Target sequence, a GNAT family acetyltransferase from Bacillota (possibly a single domain): MIESAKISLNFVKKEPFTGSYKGMRYRLHKGEDEIVTTVWPEPFCYEKTADELKTVKKFELTPEGKEEAVKWLNEEYESHFVRKL

Starting binder, a 125-residue nanobody: QVQLVESGGGLVQAGGSLRLSCAASGSLVSLSLMGWYRQAPGKQRELVAAISYKGNTKYADSVKGRFTISRGNAKNTVYLQMNSLSVEDTAVYYCAASDTYGLRRVDYEAGYNYWGQGTQVTVSS

This is the structural model for those sequences.
């Protein structure tokens, strides 16, 4: 699972944070006054991935909002990226 | 709890104009997608127009060139300007919103998390 403690809100306030988890790629960046969180399937980076493959949700630009963003990343992984056996 | 409130519906003569408004309350962030659905008597509810948090728009073919969706200055407010109205535009118009946005899901009704109570638009000949 994606761990909230490994994602710094202060970093996200300054520049985009990107990562991958088992075929799901993700990005957190500061919008106007919020965290803009995006997920998409591998293999391409954010800039090379077609917009129709991206799913976006926004969260408060606060420690609590970051916790909710990471929770949402794990929910999106479980709902849409987990291989079904 | 996010709550959507529509206004601006009513009775108008064919060829006339109306402007619908929708404001969302209870959201601490800007909603990723807001739009309008309509349901005429005996018909399925259909997307009329939608606008993303980035300003991307989509329109039903039947309203292109006549209707314009826009975001207001106030957070989580959208307008639908309806021009050149005809009897076929008579319907209940629902404001709808989603806290997630995917470009290919804009016209996917089940993806809209929040719905207003609807406002009646009646176009008389």
């Amino acid at each position: 699972m994606i761990e909230s403690a490994k994602i710094s809100l202060n970093f996200v306030k300054k520049e985009p944070f990107t990562g991958s988890y088992k075929g799901m790629r993700y990005r957190l960046h500061k919008g106007e006054d919020e965290i803009v969180t995006t997920v998409w399937p591998e293999p391409f980076c954010y800039e090379k991935t077609a917009d129709e493959l991206k799913t976006v949700k926004k969260f408060e630009l606060t420690p609590e909002g970051k916790e909710e963003a990471v929770k949402w990343l794990n929910e999106e992984y479980e709902s849409h990226f987990v291989r079904k056996l | 709890q996010v709550q959507l409130v529509e206004s601006g519906g009513g009775l108008v003569q064919a060829g006339g104009s109306l402007r619908l408004s929708c404001a969302a309350s209870g959201s601490l962030v800007s909603l990723s997608l807001m739009g309008w659905y309509r349901q005429a008597p005996g018909k399925q509810r259909e997307l009329v127009a939608a606008i993303s948090y980035k300003g991307n728009t989509k329109y039903a073919d039947s309203v292109k060139g006549r209707f314009t969706i826009s975001r207001g200055n106030a957070k989580n407010t959208v307008y639908l300007q309806m021009n050149s109205l005809s009897v076929e535009d008579t319907a209940v118009y629902y404001c709808a919103a989603s806290d997630t946005y995917g470009l290919r899901r804009v016209d996917y009704e089940a993806g809209y998390n929040y719905w207003g109570q609807g406002t009646q638009v009646t176009v008389s000949s």

The site centred on target strand residues T55 to F59, flanked by loop residues E34, K54 and E60 and helical residues including D51, E52, W72 and E76. In the starting binder, CDR1 lay against E34 and K58 to E60, CDR2 against V56 and K58, and CDR3 against D51, E52, V56 and K57. Numbering is sequential along each chain and follows no antibody scheme.

All structures were modelled, and every binding outcome was predicted from those models, not measured. Each variant was made from and compared with the reference, the best design up to that point.

## Variant 1: L31E/Y101L

With L31E/Y101L, predicted binding was much weaker than for the starting design. Binder L31 in CDR1 had grazed target K58, and Y101 in CDR3 had made a backbone-to-backbone hydrogen bond with target V56. The variant could not be placed reliably on the target, and the effects of the two mutations could not be separated.

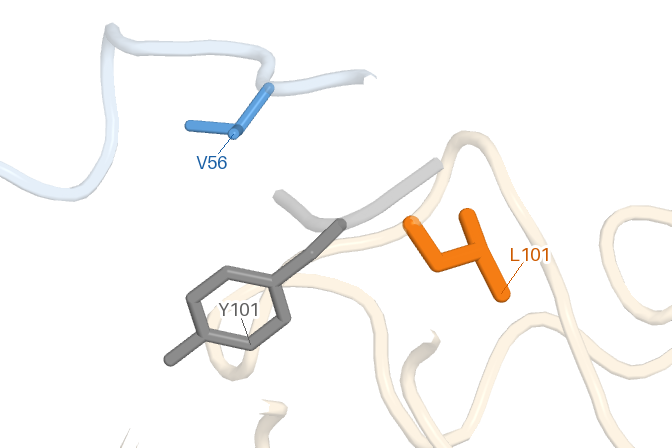
Y101L overlaid on the reference pose beside target V56, with the old side chain in gray, the new one in orange and the target in blue. Dashes in these pictures mark polar contacts in a single prediction; the discussion ignores those that don't recur across predictions.

## Variant 2: S30K/T100I

S30K/T100I was predicted to bind far worse. Binder S30 had hydrogen bonded to target E34 and K58 through both backbone and side chain, while T100 had lightly touched target T55, V56, K57 and W72. No dependable pose remained. A long, positive lysine probably could not reproduce serine's close bonds beside K58, although T100I may also have contributed.

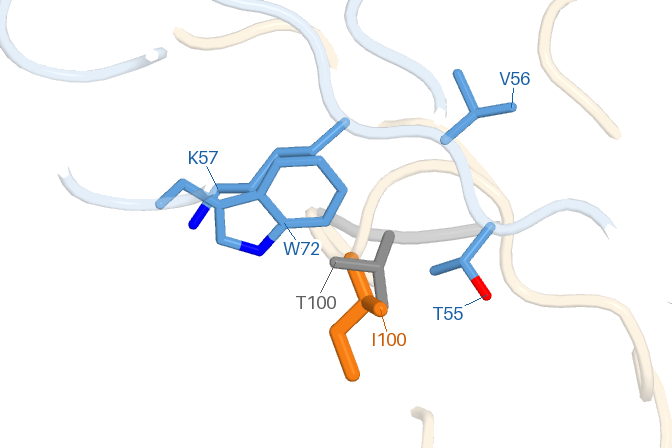
T100I on the reference pose, with target T55, V56, K57 and W72.

## Variant 3: T100M

T100M alone sent computed binding sharply down. The model no longer settled on a pose, which the light contacts of binder T100 did not explain. The small, branched, polar threonine may have helped to shape CDR3 in a way that flexible methionine did not.

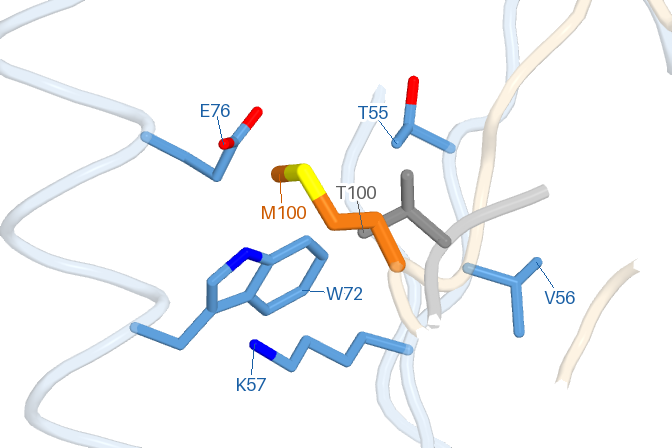
T100M on the reference pose, among target T55, V56, K57, W72 and E76.

## Variant 4: Y101M

Predicted affinity fell steeply with Y101M, and the binder's placement became uncertain. The bond from Y101 to target V56 had used backbone atoms, which methionine also has. The aromatic side chain may therefore have served to hold that backbone against the target strand, a reading that also fitted the earlier variant containing Y101L.

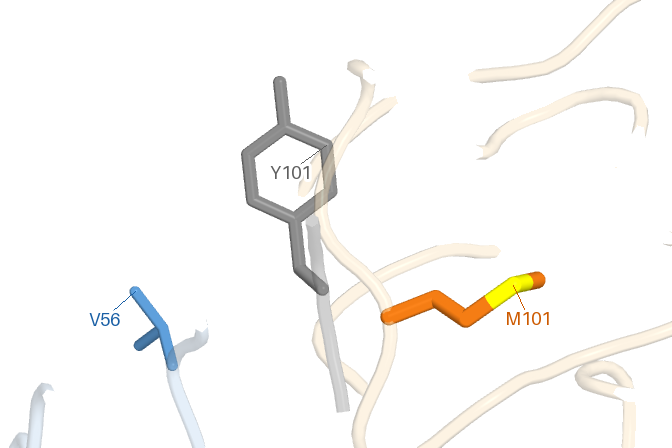
Y101M on the reference pose, next to target V56.

## Variant 5: D99I

D99I made predicted binding much weaker. Binder D99 in CDR3 had rested against target K57 and formed a salt bridge with it, whereas the variant had no reliable pose. Isoleucine offers neither a charge nor a hydrogen bond acceptor in its side chain, which probably made it a poor neighbour for the lysine.

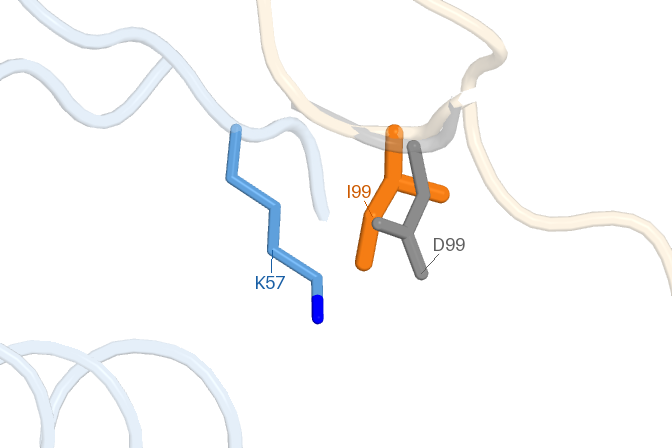
D99I on the reference pose, next to target K57.

## Variant 6: S30V/Y53F

For S30V/Y53F, computed binding went down by a large margin, leaving no credible complex. Each mutation removed a hydroxyl: one from binder S30, which had bonded to target E34 and K58, and one from Y53 in CDR2, which had lain against target V56 and K58. Both S30 variants were consistent with a need for serine, but neither isolated it.

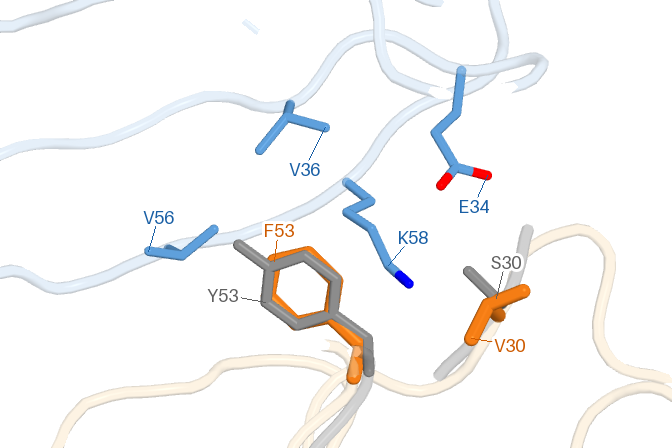
S30V/Y53F with target E34, V36, V56 and K58.

## Variant 7: L31Q/S32T

The CDR1 pair L31Q/S32T was predicted to bind much worse. Binder L31 had only brushed target K58, and S32 had sat loosely beside V56, K57 and K58, yet the variant could not be positioned with confidence. These contacts gave little explanation. Losing a hydrophobic side chain or adding a branched one may have disturbed the loop.

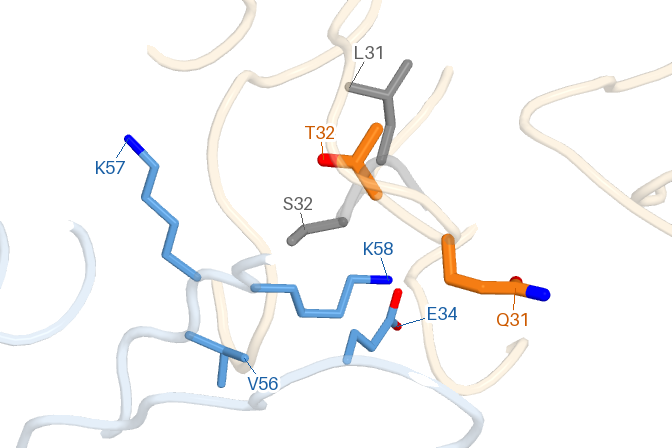
L31Q/S32T on the reference pose, with target E34, V56, K57 and K58.

## Variant 8: S32K

S32K caused a large fall in predicted affinity, and no trustworthy pose was obtained. It replaced a small binder residue with a long, positive one next to target K57 and K58. Crowding and charge repulsion were both plausible causes.

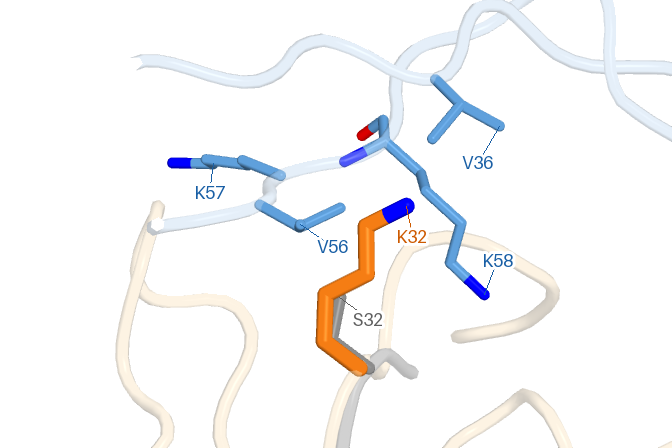
S32K on the reference pose, with target V36, V56, K57 and K58.

## Variant 9: V29S/L31F

Predicted binding was weaker with V29S/L31F. Binder V29 had nestled against target K58, F59 and E60, with L31 at the edge of K58, and the variant's pose was uncertain. Serine probably gave up valine's nonpolar packing, though the bulkier F31 could also have interfered. The starting design remained the reference.

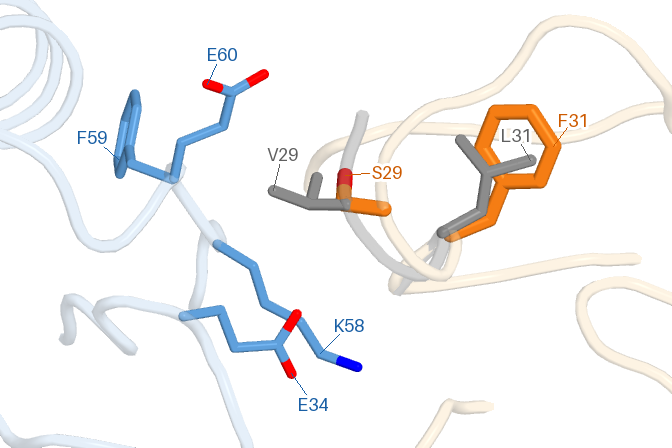
V29S/L31F with target E34, K58, F59 and E60.

## Variant 10: L103P/R105N

Predicted affinity rose with L103P/R105N in CDR3, and this variant became the reference. Binder L103 had packed against target D51 and E52, whereas P103 only skimmed target E52, K54 and T55. Position 105 made no consistent target contact before or after.

The new bonds appeared at binder R104, which formed a salt bridge with target E76 and hydrogen bonds to T55 and H80. Meanwhile, binder D99 lost its salt bridge to target K57 but still lay against it. Proline restricts the backbone and may have turned R104 toward the target, although the share due to R105N was unknown.

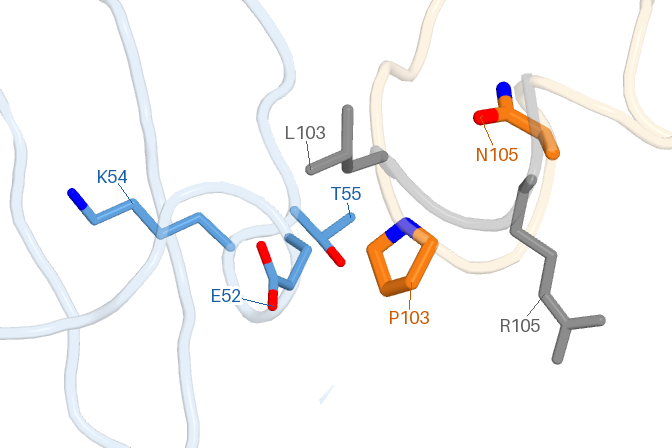
L103P/R105N with target E52, K54 and T55, showing the previous binder overlaid on the new pose.

## Variant 11: K54H/T100Y

K54H/T100Y was predicted to bind far worse than the new reference and had no dependable pose. Binder K54 in CDR2 had formed a salt bridge with target D51, which a shorter, mostly neutral histidine would be unlikely to keep. Tyrosine also added bulk where binder T100 had grazed target T55 to K57. Either change could have been responsible.

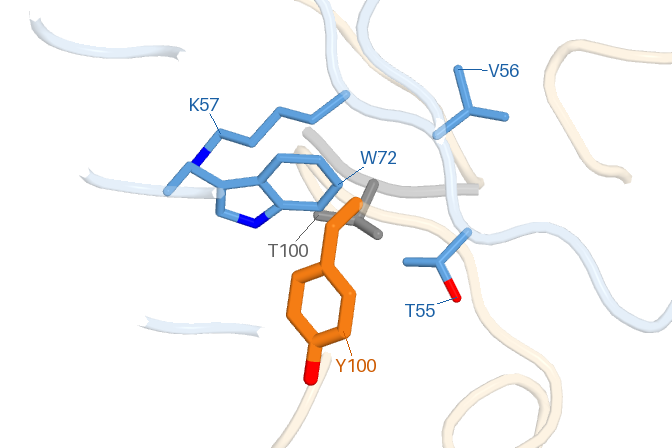
T100Y with target T55, V56, K57 and W72.

## Variant 12: D99E/G102R

With D99E/G102R, computed binding went up sharply, and both mutations were carried forward. Binder E99, one methylene longer than aspartate, regained the salt bridge to target K57. Where G102 had only brushed target K54 and T55, R102 lay along T55 and formed a salt bridge with E76.

Binder P103 also settled against target K54, while R104 lost its bonds to T55, E76 and H80. CDR3 thus paired with a positive and a negative target residue at once. That was a likely source of the gain, though neither mutation was tested alone.

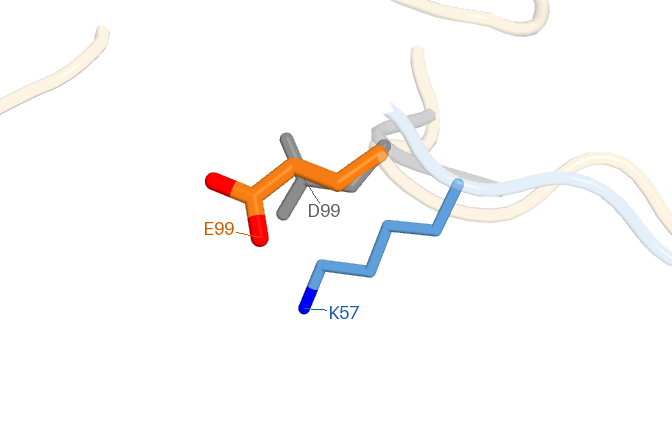
D99E beside target K57.

## Variant 13: T100L/R102N

T100L/R102N weakened predicted binding. Binder L100 packed against target K57 and W72, more closely than threonine had, so a larger residue could be accommodated here. N102 hydrogen bonded to target T55 but lacked arginine's salt bridge to E76, and P103 shifted from target K54 to D51. The added packing apparently did not make up for the missing charge pair.

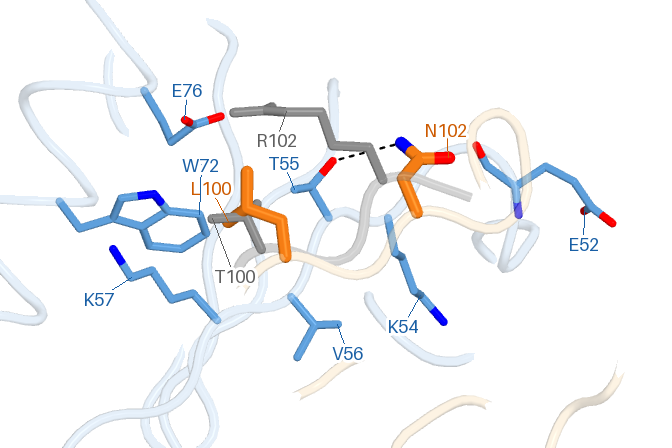
T100L/R102N with target residues including T55, K57, W72 and E76.

## Variant 14: Y53I/P103E

Predicted affinity dropped greatly with Y53I/P103E, and the binder could no longer be placed reliably. Y53 had covered target V56 and K58, and P103 had rested on target E52 and K54. Isoleucine removed a broad aromatic surface, while glutamate freed the backbone and brought negative charge near target D51 and E52. Any of these effects could have mattered.

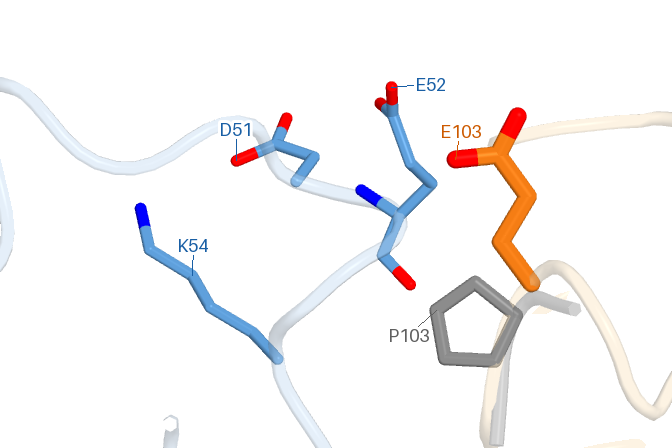
P103E on the reference pose, with target D51, E52 and K54.

## Variant 15: L28S/N56S

L28S/N56S left predicted binding essentially unchanged, and the reference was kept. Binder S28 still lay against target E60, as leucine had, and added a hydrogen bond to it. Binder position 56 in CDR2 made no lasting contact with either side chain. The extra bond may have brought little benefit because water competes well for a glutamate in a loop.

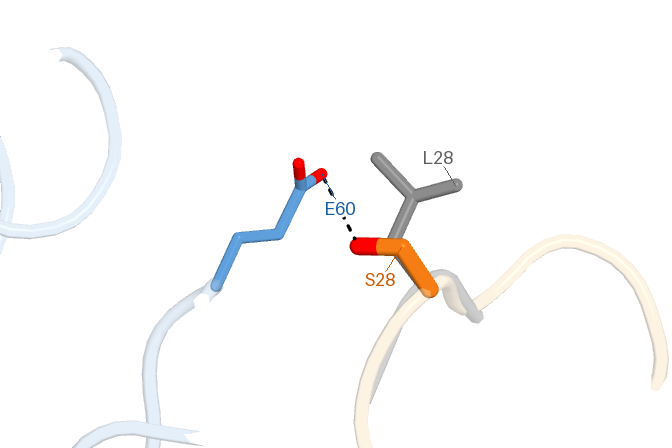
L28S beside target E60.

## Variant 16: Y53D/R102Q

Computed binding went down with Y53D/R102Q. Binder D53 exchanged tyrosine's packing against target V56 and K58 for a salt bridge with K58. Q102 lay against target K54 and T55 and hydrogen bonded to the backbone of target E52 and K54, but had no salt bridge to E76.

Binder K54 also lost its bridge to target D51, and P103 its packing against target K54. The new polar contacts seemed to be worth less than the interactions they displaced.

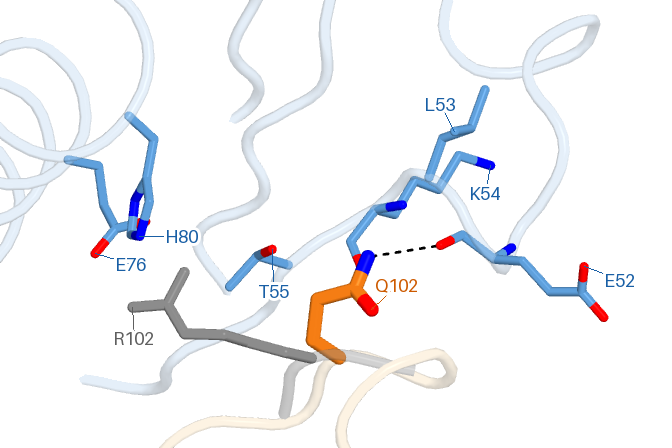
R102Q with target E52, L53, K54, T55, E76 and H80.

## Variant 17: S32P

S32P was predicted to bind better and became the reference. Binder S32 had lightly touched target V56, K57 and K58, and P32 grazed only V56 and K58, so the contacts did not explain the gain. A compact, uncharged proline may have steadied CDR1 in a suitable shape, which the threonine and lysine tried here would not have done.

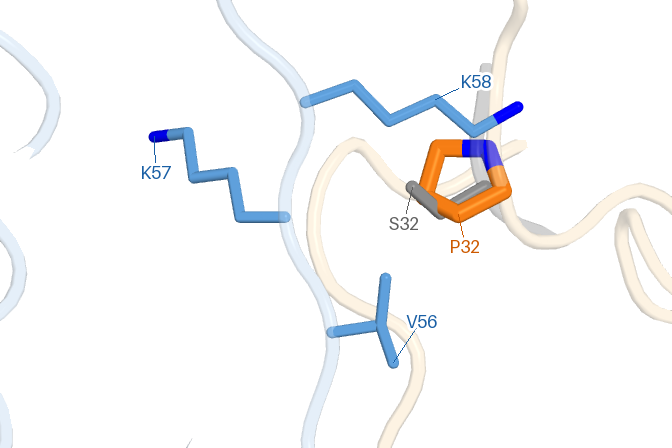
S32P with target V56, K57 and K58.

## Final design and target preferences

The best design overall carried S32P/D99E/G102R/L103P/R105N. Its predicted binding was far stronger than that of the starting design, and its interface was modelled with confidence.

Final sequence: QVQLVESGGGLVQAGGSLRLSCAASGSLVSLPLMGWYRQAPGKQRELVAAISYKGNTKYADSVKGRFTISRGNAKNTVYLQMNSLSVEDTAVYYCAASETYRPRNVDYEAGYNYWGQGTQVTVSS

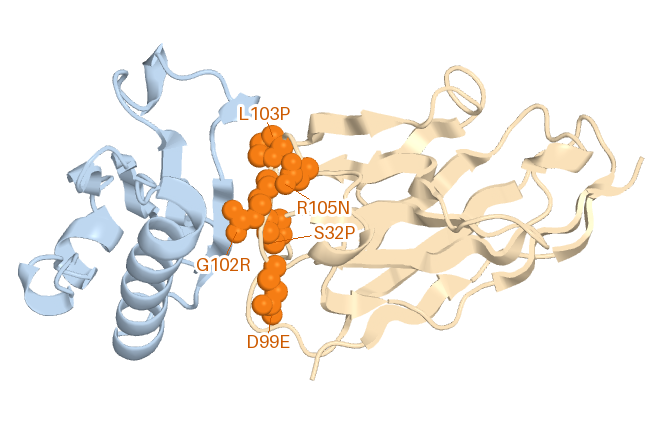
The final complex, with the target in pale blue, the binder in pale orange and the side chains that differ from the start as orange spheres.

The predictions favored a binder that followed the target strand closely and matched the charges around it. Along the strand and its neighbouring loops, this meant a nonpolar V29 against target K58 to E60, a small hydroxyl-bearing S30 at E34 and K58, an aromatic Y53 over V56 and K58, and Y101 pairing its backbone with V56. The favored charge pairs were binder E99 with target K57, binder R102 with target E76, and binder K54 with target D51. Prolines suited positions 32 and 103, possibly by shaping the loops, while binder positions 28 and 56 tolerated serine.

The predictions disfavored lysine at binder position 32, isoleucine at 99, and methionine at 100 or 101, each tested singly. Paired mutations argued, less directly, against replacing S30 or Y53, removing the positive charge at binder position 54 or 102, or placing an acid at 103. Added contacts were not favored when existing salt bridges were lost along with them.